# Substitutions in a minibinder against an HK97 gp10 family phage protein

The target is an HK97 gp10 family phage protein from Sphingomonadaceae.

Target sequence: MSLLSSLNLVQSNAADMRTRGISTMRQKLIDRISDQIALVEAMASGQAFQRVKFRRVRDEASDEVTETPVRTRVRPWWLQDKDGTILVWIKYGNQTLELAKGKTAIRVKTMQELTKTFETVREAVRAGEFDTHITNAVGTFKARFGK

Starting binder sequence: SEEEKNEKIIELGEELIFVVEEELSSEERKKAIEKIKEKLKKLSREAKEEFFLYLFENYDDGDWAGINKILKEIGIELEYDKDGNLKKIELIVQ

The two are predicted to dock like this:
């Protein structure tokens, strides 16, 4: 009789546990900020930037799943104001993060400053400074469903 | 299993994103939306919550106006606050 048979073994998938952990959510935000830096660099050189992700496709006849690469557009998290000033927002998923009480935007003067701003934010995410911002953005989806 | 249920939620989310982002013919678009509608109706409330959370977390910087348009066509309206954050998910009476 093995020692494993004395344990209460349960089925659970690590992907579900990993996709909701704070470490995973940090990495997702880090990756999206890296996409913004790559977008800034591509625009400076007159080139397009797209993110490659994989779409899961199920064949109804065979019930087999394949992953097909798709190109996803990366949209700028910034806009240029009338006076040439650049305003930047940091997003988790489709949510804009509140960076300080009542403040969502970062003001920068140049595209070089924009790149440095994204790098600074990325390091702050790595240091855990955005953990509460991320968890607040995710929130409890039950409260968002209407009755 | 939980893994199979999660995979089907992910697949449904990606089907919706595909309709938003690809240039489908009018007939193809109509068929795809109806298929999404039928699949959504079959989901439990908990599975619907996971479906919307998937979209929220994984359709990064996407065409949310396009998402909202299709959801409205199938009787679901998303309401956002002044900061652009999801506030409410609402069924629309037909």
């Amino acid at each position: 009789m093995s020692l494993l048979s004395s344990l209460n073994l349960v089925q659970s998938n690590a992907a579900d546990m990993r996709t909701r952990g704070i470490s995973t959510m940090r990495q997702k935000l880090i990756d999206r900020i890296s996409d913004q830096i790559a977008l800034v660099e591509a625009m400076a050189s007159g080139q397009a930037f797209q993110r490659v992700k994989f779409r899961r496709v199920r064949d109804e006849a065979s019930d087999e799943v394949t992953e097909t690469p798709v190109r996803t557009r990366v949209r700028p998290w910034w806009l240029q104001d009338k006076d040439g000033t650049i305003l930047v927002w940091i997003k988790y998923g489709n949510q804009t993060l509140e960076l300080a009480k009542g403040k969502t935007a970062i003001r920068v003067k140049t595209m070089q400053e924009l790149t440095k701003t994204f790098e600074t934010v990325r390091e702050a995410v790595r240091a855990g400074e955005f953990d509460t911002h991320i968890t607040n953005a995710v929130g409890t989806f039950k409260a968002r469903f209407g009755k | 299993s939980e893994e199979e249920k999660n995979e089907k939620i992910i697949e449904l989310g990606e089907e919706l994103i595909f309709v938003v982002e690809e240039e489908l013919s009018s007939e193809e678009r109509k068929k795809a939306i109806e298929k999404i509608k039928e699949k959504l109706k079959k989901l439990s409330r908990e599975a619907k919550e996971e479906f919307f959370l998937y979209l929220f977390e994984n359709y990064d910087d996407g065409d949310w106006a396009g998402i909202n348009k299709i959801l409205k066509e199938i009787g679901i309206e998303l309401e956002y606050d002044k900061d652009g954050n999801l506030k409410k998910i609402e069924l629309i009476v037909q």

All structures and outcomes here are computed predictions, not laboratory measurements.

## 1. p.Lys88Arg

Lys88, on the binder's second strand, grazes target Arg144 and Gly146. What does arginine do here?

Result: Predicted binding is stronger, and this variant becomes the parent sequence. Arg88 only brushes target Arg144, so its own contacts do not explain the gain. Elsewhere, binder Glu11 gains a salt bridge with target Arg56.

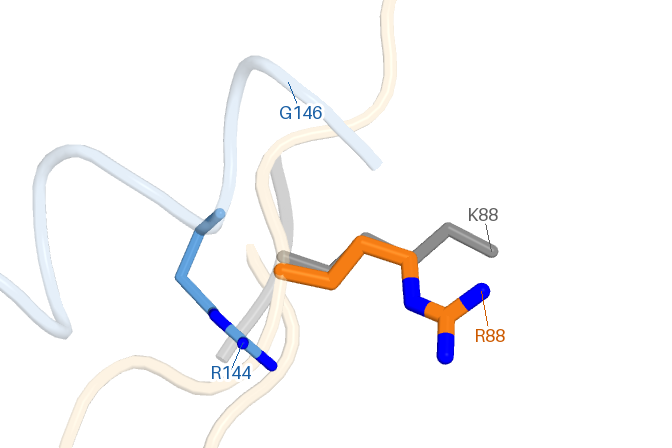
The p.Lys88Arg site, with the old side chain gray, the new one orange, and target Arg144 and Gly146 blue. Throughout, dashed lines are the polar contacts of just the one model drawn; the text follows the consensus of the predictions, so the two can differ.

## 2. p.Ile74Leu

Ile74, in binder helix 4, makes no lasting target contact. Does switching to its isomer matter?

Result: The modelled interaction gets weaker, so Ile74 stays. Leucine also lacks steady contact, while binder Glu21 and Glu22 lose salt bridges to target Arg55, possibly through altered packing within the binder.

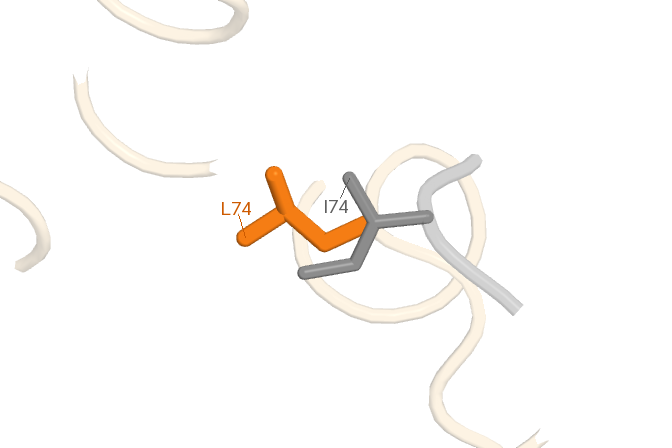
The p.Ile74Leu site, with no target residue near enough to draw.

## 3. p.Phe56Tyr + p.Asp60Gln

Phe56, in binder helix 3, rests against target Asn94 and Phe141 and shares a backbone hydrogen bond with Asn94. Binder loop residue Asp60 touches target Gly93 and forms salt bridges with Lys28 and Arg51. What follows from adding a hydroxyl and removing a charge?

Result: A large predicted loss leaves the parent sequence unchanged. The binder cannot be placed reliably. Crowding by the hydroxyl or loss of the salt bridges could be responsible, but the effects cannot be separated.

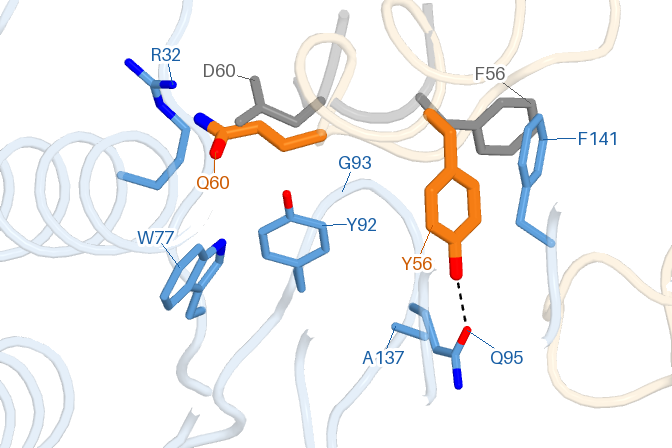
The p.Phe56Tyr + p.Asp60Gln sites among target Arg32, Tyr92, Gly93, Gln95 and Phe141.

## 4. p.Glu57Asp

Glu57, in binder helix 3, lies against target Lys28 and Tyr92 and hydrogen-bonds to both, using its backbone for Lys28. How does a shorter acid fare?

Result: Predicted binding is much weaker, and Glu57 is retained. No dependable binding arrangement emerges. Because the charge is preserved, glutamate's reach or its greater preference for helices probably matters.

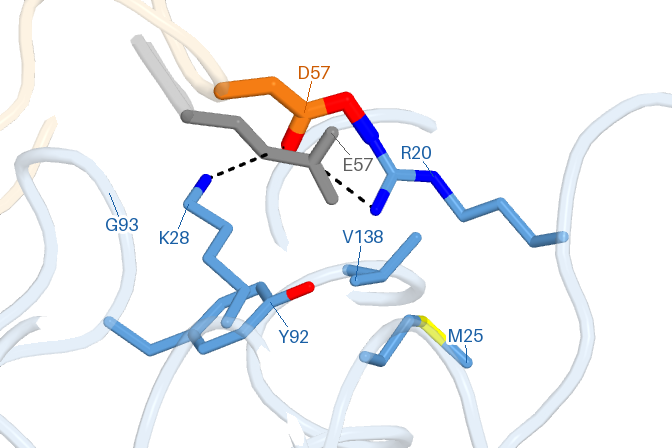
The p.Glu57Asp site near target Arg20, Lys28 and Tyr92.

## 5. p.Phe52Leu + p.Asn68Asp

Phe52, in binder helix 3, sits against target Phe141 and Phe145, while Asn68 in binder helix 4 has no steady partner. What happens when both change?

Result: The pair is computed to be favorable, and both enter the parent sequence. Leu52 still meets both rings, and binder Phe56 gains contact with target Tyr92, Gln95 and Val138. A smaller hydrophobic residue may let the helix settle closer, though neither substitution can be credited alone.

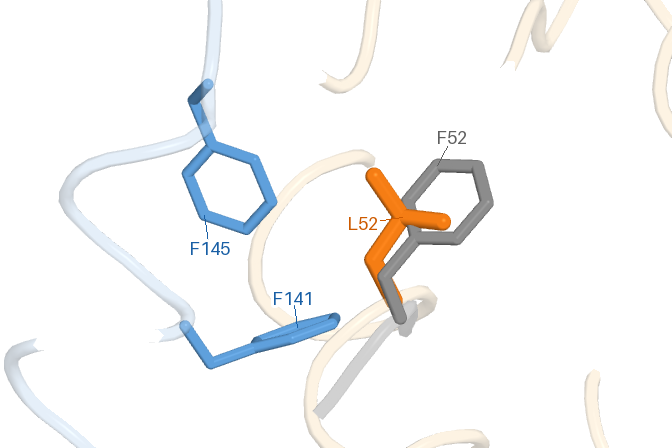
The p.Phe52Leu site beside target Phe141 and Phe145.

## 6. p.Ile89Ala

Ile89, on binder strand 2, nestles against target Phe141, Arg144 and Phe145, with backbone-to-backbone hydrogen bonds to Arg144 and Gly146. What does trimming it to a methyl group do?

Result: The modelled interaction gets far weaker, so Ile89 remains. Ala89 contacts only target Phe145 and loses the backbone bonds. Isoleucine's bulk probably both covers the hydrophobic patch and positions the strand for pairing.

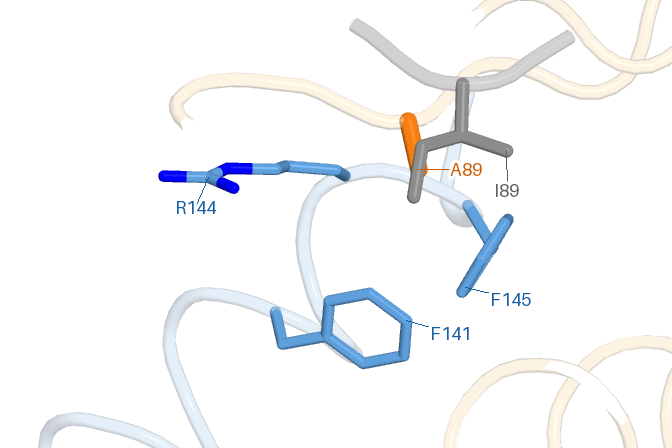
The p.Ile89Ala site with target Phe141, Arg144 and Phe145.

## 7. p.Arg88Lys

Binder Arg88 now lightly touches target Arg144, Gly146 and Lys147. What happens when lysine returns?

Result: Predicted binding is essentially unchanged, and the parent sequence keeps arginine. Lys88 grazes target Arg144 and Gly146. Arginine's earlier advantage may depend on the surrounding sequence or reflect variability in the predictions.

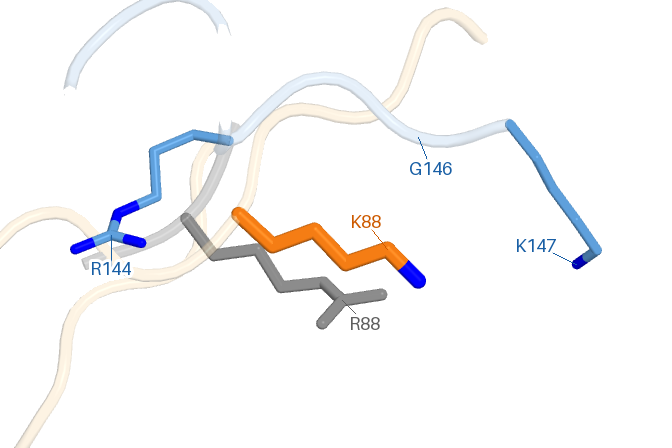
The p.Arg88Lys site near target Arg144, Gly146 and Lys147.

## 8. p.Glu21Asp

Glu21, in binder helix 1, just reaches target Thr72. Does shortening it make a difference?

Result: There is a predicted loss, and Glu21 stays. Asp21 has no steady partner, and binder Glu14 no longer leans on target Arg55. Aspartate's poorer fit in helices may disturb this segment.

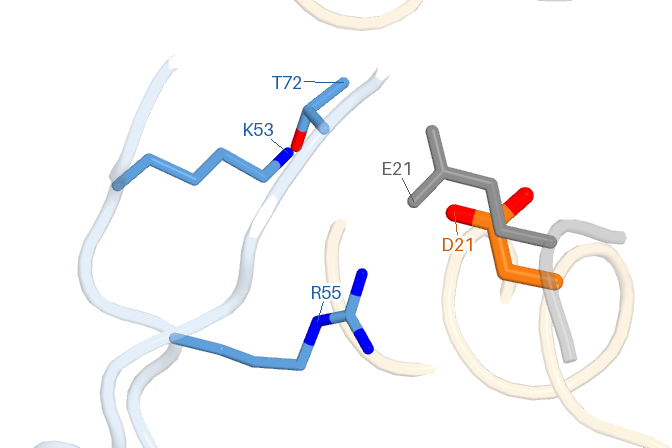
The p.Glu21Asp site with target Lys53, Arg55 and Thr72.

## 9. p.Leu52Gln

Binder Leu52 contacts target Phe141 and Phe145. How does a polar side chain of similar size compare?

Result: It is computed to be strongly unfavorable, so leucine is kept. Gln52 touches target Phe145 but loses Phe141. Leucine and phenylalanine each met both rings, suggesting that an amide suits this oily surface poorly.

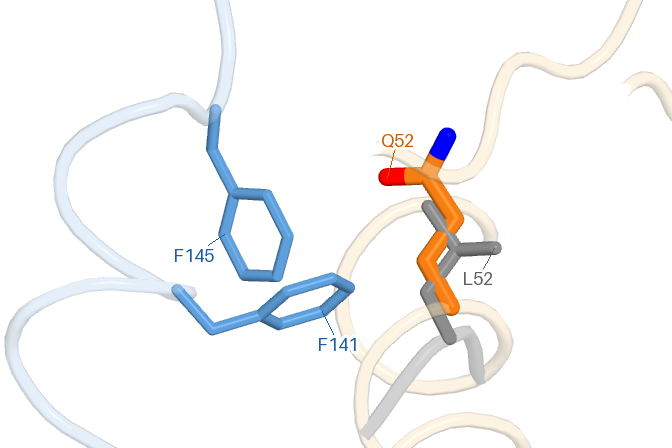
The p.Leu52Gln site facing target Phe141 and Phe145.

## 10. p.Trp64Thr

Trp64, in binder helix 4, spans target Asn94 and Phe141. What is the effect of a small, branched replacement?

Result: Predicted binding is weaker, and Trp64 remains. Thr64 merely brushes target Asn94, probably because it is too short to cover the surface that the indole ring does.

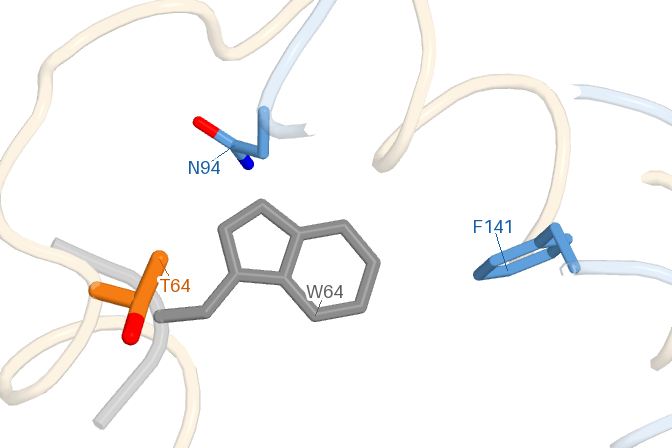
The p.Trp64Thr site with target Asn94 and Phe141.

## 11. p.Arg88Lys + p.Ile89Pro

Binder Arg88 skims the target's C-terminal end, while Ile89 packs there and pairs with the backbone of target Arg144 and Gly146. How do lysine and proline fare together?

Result: The modelled interaction gets much weaker, and neither is kept. The binder's position becomes uncertain. Since lysine alone made little difference, proline is the likely cause.

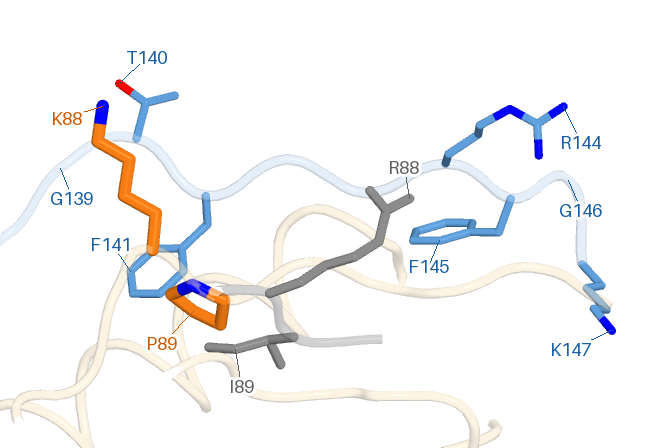
The p.Arg88Lys + p.Ile89Pro sites beside target Phe141, Arg144, Phe145 and Gly146.

## 12. p.Glu57Trp + p.Trp64Tyr

Binder Glu57 engages target Lys28 and Tyr92 and forms a salt bridge with Arg20. Binder Trp64 lies against target Asn94 and Phe141. What do new aromatic side chains at both positions bring?

Result: The predicted loss is large, and the parent sequence stands. No reliable complex is modelled. Replacing an acid with a bulky ring near basic residues is a plausible cause, but Tyr64 may contribute too.

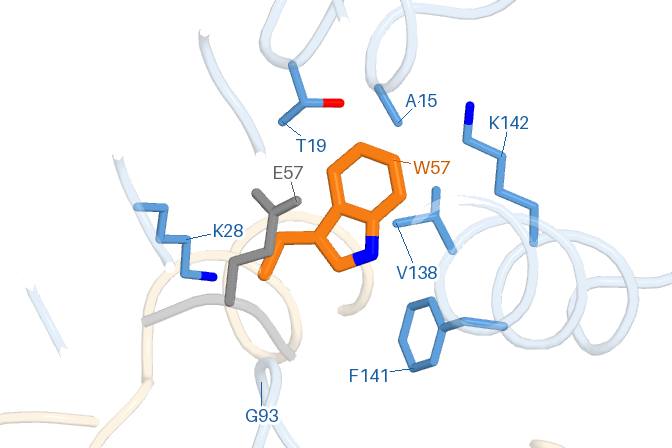
The p.Glu57Trp site among target Lys28, Gly93, Val138 and Phe141.

## 13. p.Arg45Gln + p.Gly62Tyr

Arg45, in binder helix 3, hydrogen-bonds to the backbone of target Gly146. Binder loop residue Gly62 bonds through its own backbone to target Asn94. How does replacing both turn out?

Result: The combination is computed to be unfavorable and is dropped. Gln45 has no lasting contact, and Tyr62 only grazes target Thr72. Either missing hydrogen bond could account for the loss.

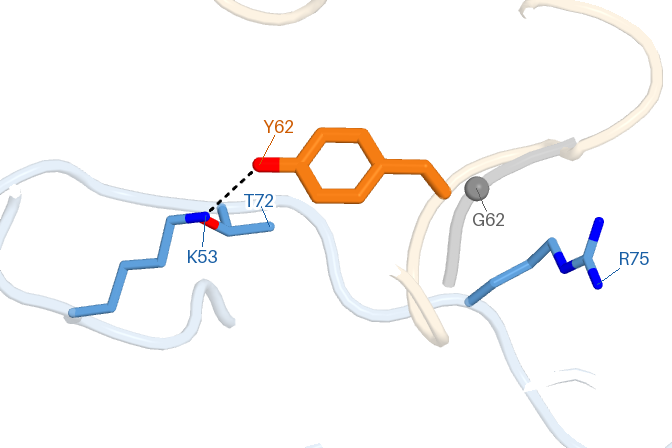
The p.Gly62Tyr site near target Lys53, Thr72 and Arg75.

## 14. p.Phe18Asp

Phe18, in binder helix 1, rests on target Arg55. What happens when an acid faces that arginine instead?

Result: Predicted binding is weaker, so Phe18 stays. Asp18 does form a salt bridge with target Arg55, but binder Glu57 and Trp64 lose some packing. An ion pair competing with water may be worth less than a ring lying against arginine.

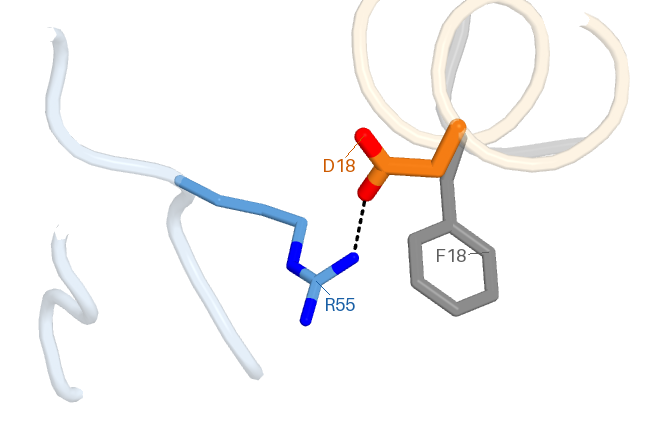
The p.Phe18Asp site beside target Arg55.

## 15. p.Ile89Pro

Binder Ile89 combines packing against target Phe141, Arg144 and Phe145 with backbone pairing. What does proline do on its own?

Result: A large predicted loss follows, and isoleucine is retained. The binder again has no dependable placement, so this substitution suffices without Lys88. Proline lacks a backbone amide hydrogen and restricts the chain's shape, which probably prevents the pairing.

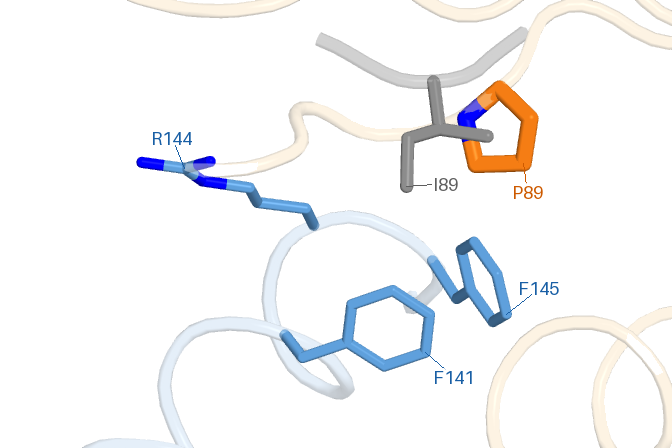
The p.Ile89Pro site with target Phe141, Arg144 and Phe145.

## 16. p.Ser1Gly

Ser1, at the binder's N-terminus, has no steady target contact. Does removing its side chain matter?

Result: The modelled interaction gets stronger, and Gly1 joins the parent sequence. Glycine makes no steady contact either, leaving the gain without a direct explanation. Elsewhere, binder Leu53 shifts from target Phe141 to Val138, and the backbone of binder Asp60 gains a hydrogen bond to target Asn94.

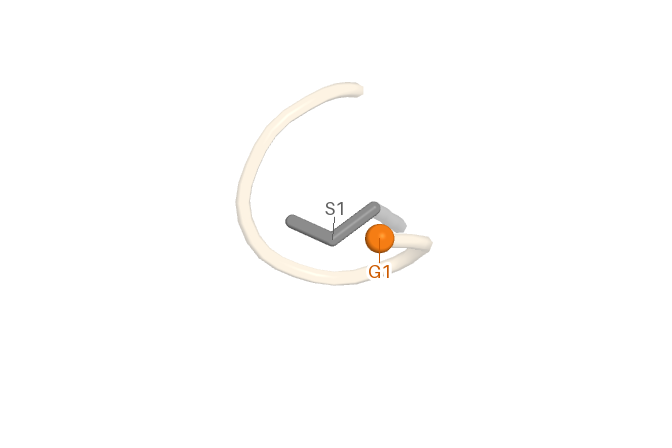
The p.Ser1Gly site, with no target residue close enough to show.

## 17. p.Arg88Asp

Binder Arg88 makes glancing contact with target Arg144, Gly146 and Lys147. What does reversing its charge do?

Result: Predicted binding is far weaker, and Arg88 stays. Asp88 brushes target Arg144 without forming a salt bridge, while the backbone of binder Asp60 loses hydrogen bonds to target Lys91 and Asn94. Local contacts do not explain so large a loss, though aspartate's low strand preference might unsettle neighbouring Ile89.

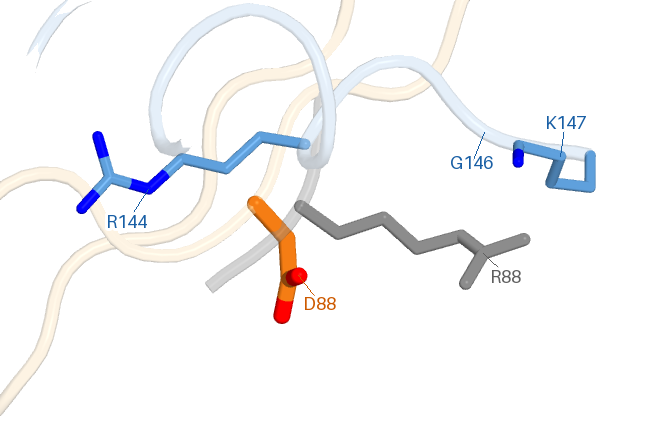
The p.Arg88Asp site near target Arg144, Gly146 and Lys147.

## The best design and what the target wants

The best design carries p.Ser1Gly + p.Phe52Leu + p.Asn68Asp + p.Lys88Arg. Its predicted binding is far stronger than that of the starting binder, and its interface is modelled with confidence.

Final binder sequence: GEEEKNEKIIELGEELIFVVEEELSSEERKKAIEKIKEKLKKLSREAKEEFLLYLFENYDDGDWAGIDKILKEIGIELEYDKDGNLKRIELIVQ

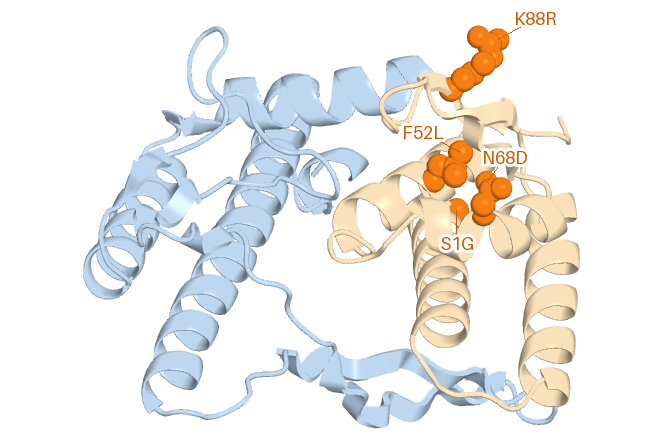
The final complex, with the target pale blue, the binder pale orange, and side chains that differ from the start as orange spheres.

The predictions favor hydrophobic cover for target Phe141 and Phe145, supplied by binder Leu52 and Ile89, with the large ring of Trp64 also meeting Phe141. Position 89 appears to need both bulk and a backbone able to pair with target Arg144 and Gly146. Beside it, arginine or lysine suits binder position 88.

Around target Lys28 and the loop from Lys91 to Gln95, the predictions favor the full length of binder Glu57. Binder Phe56, Asp60 and Gly62 also engage this loop, although each was changed only alongside another residue. In binder helix 1, they favor aromatic Phe18 against target Arg55, and glutamate at position 21.

The predictions disfavor small or polar replacements at the hydrophobic patch, proline in the pairing strand, and shortening Glu21 or Glu57. They also argue against adding an acid simply because the nearby target surface is basic, as binder positions 18 and 88 illustrate.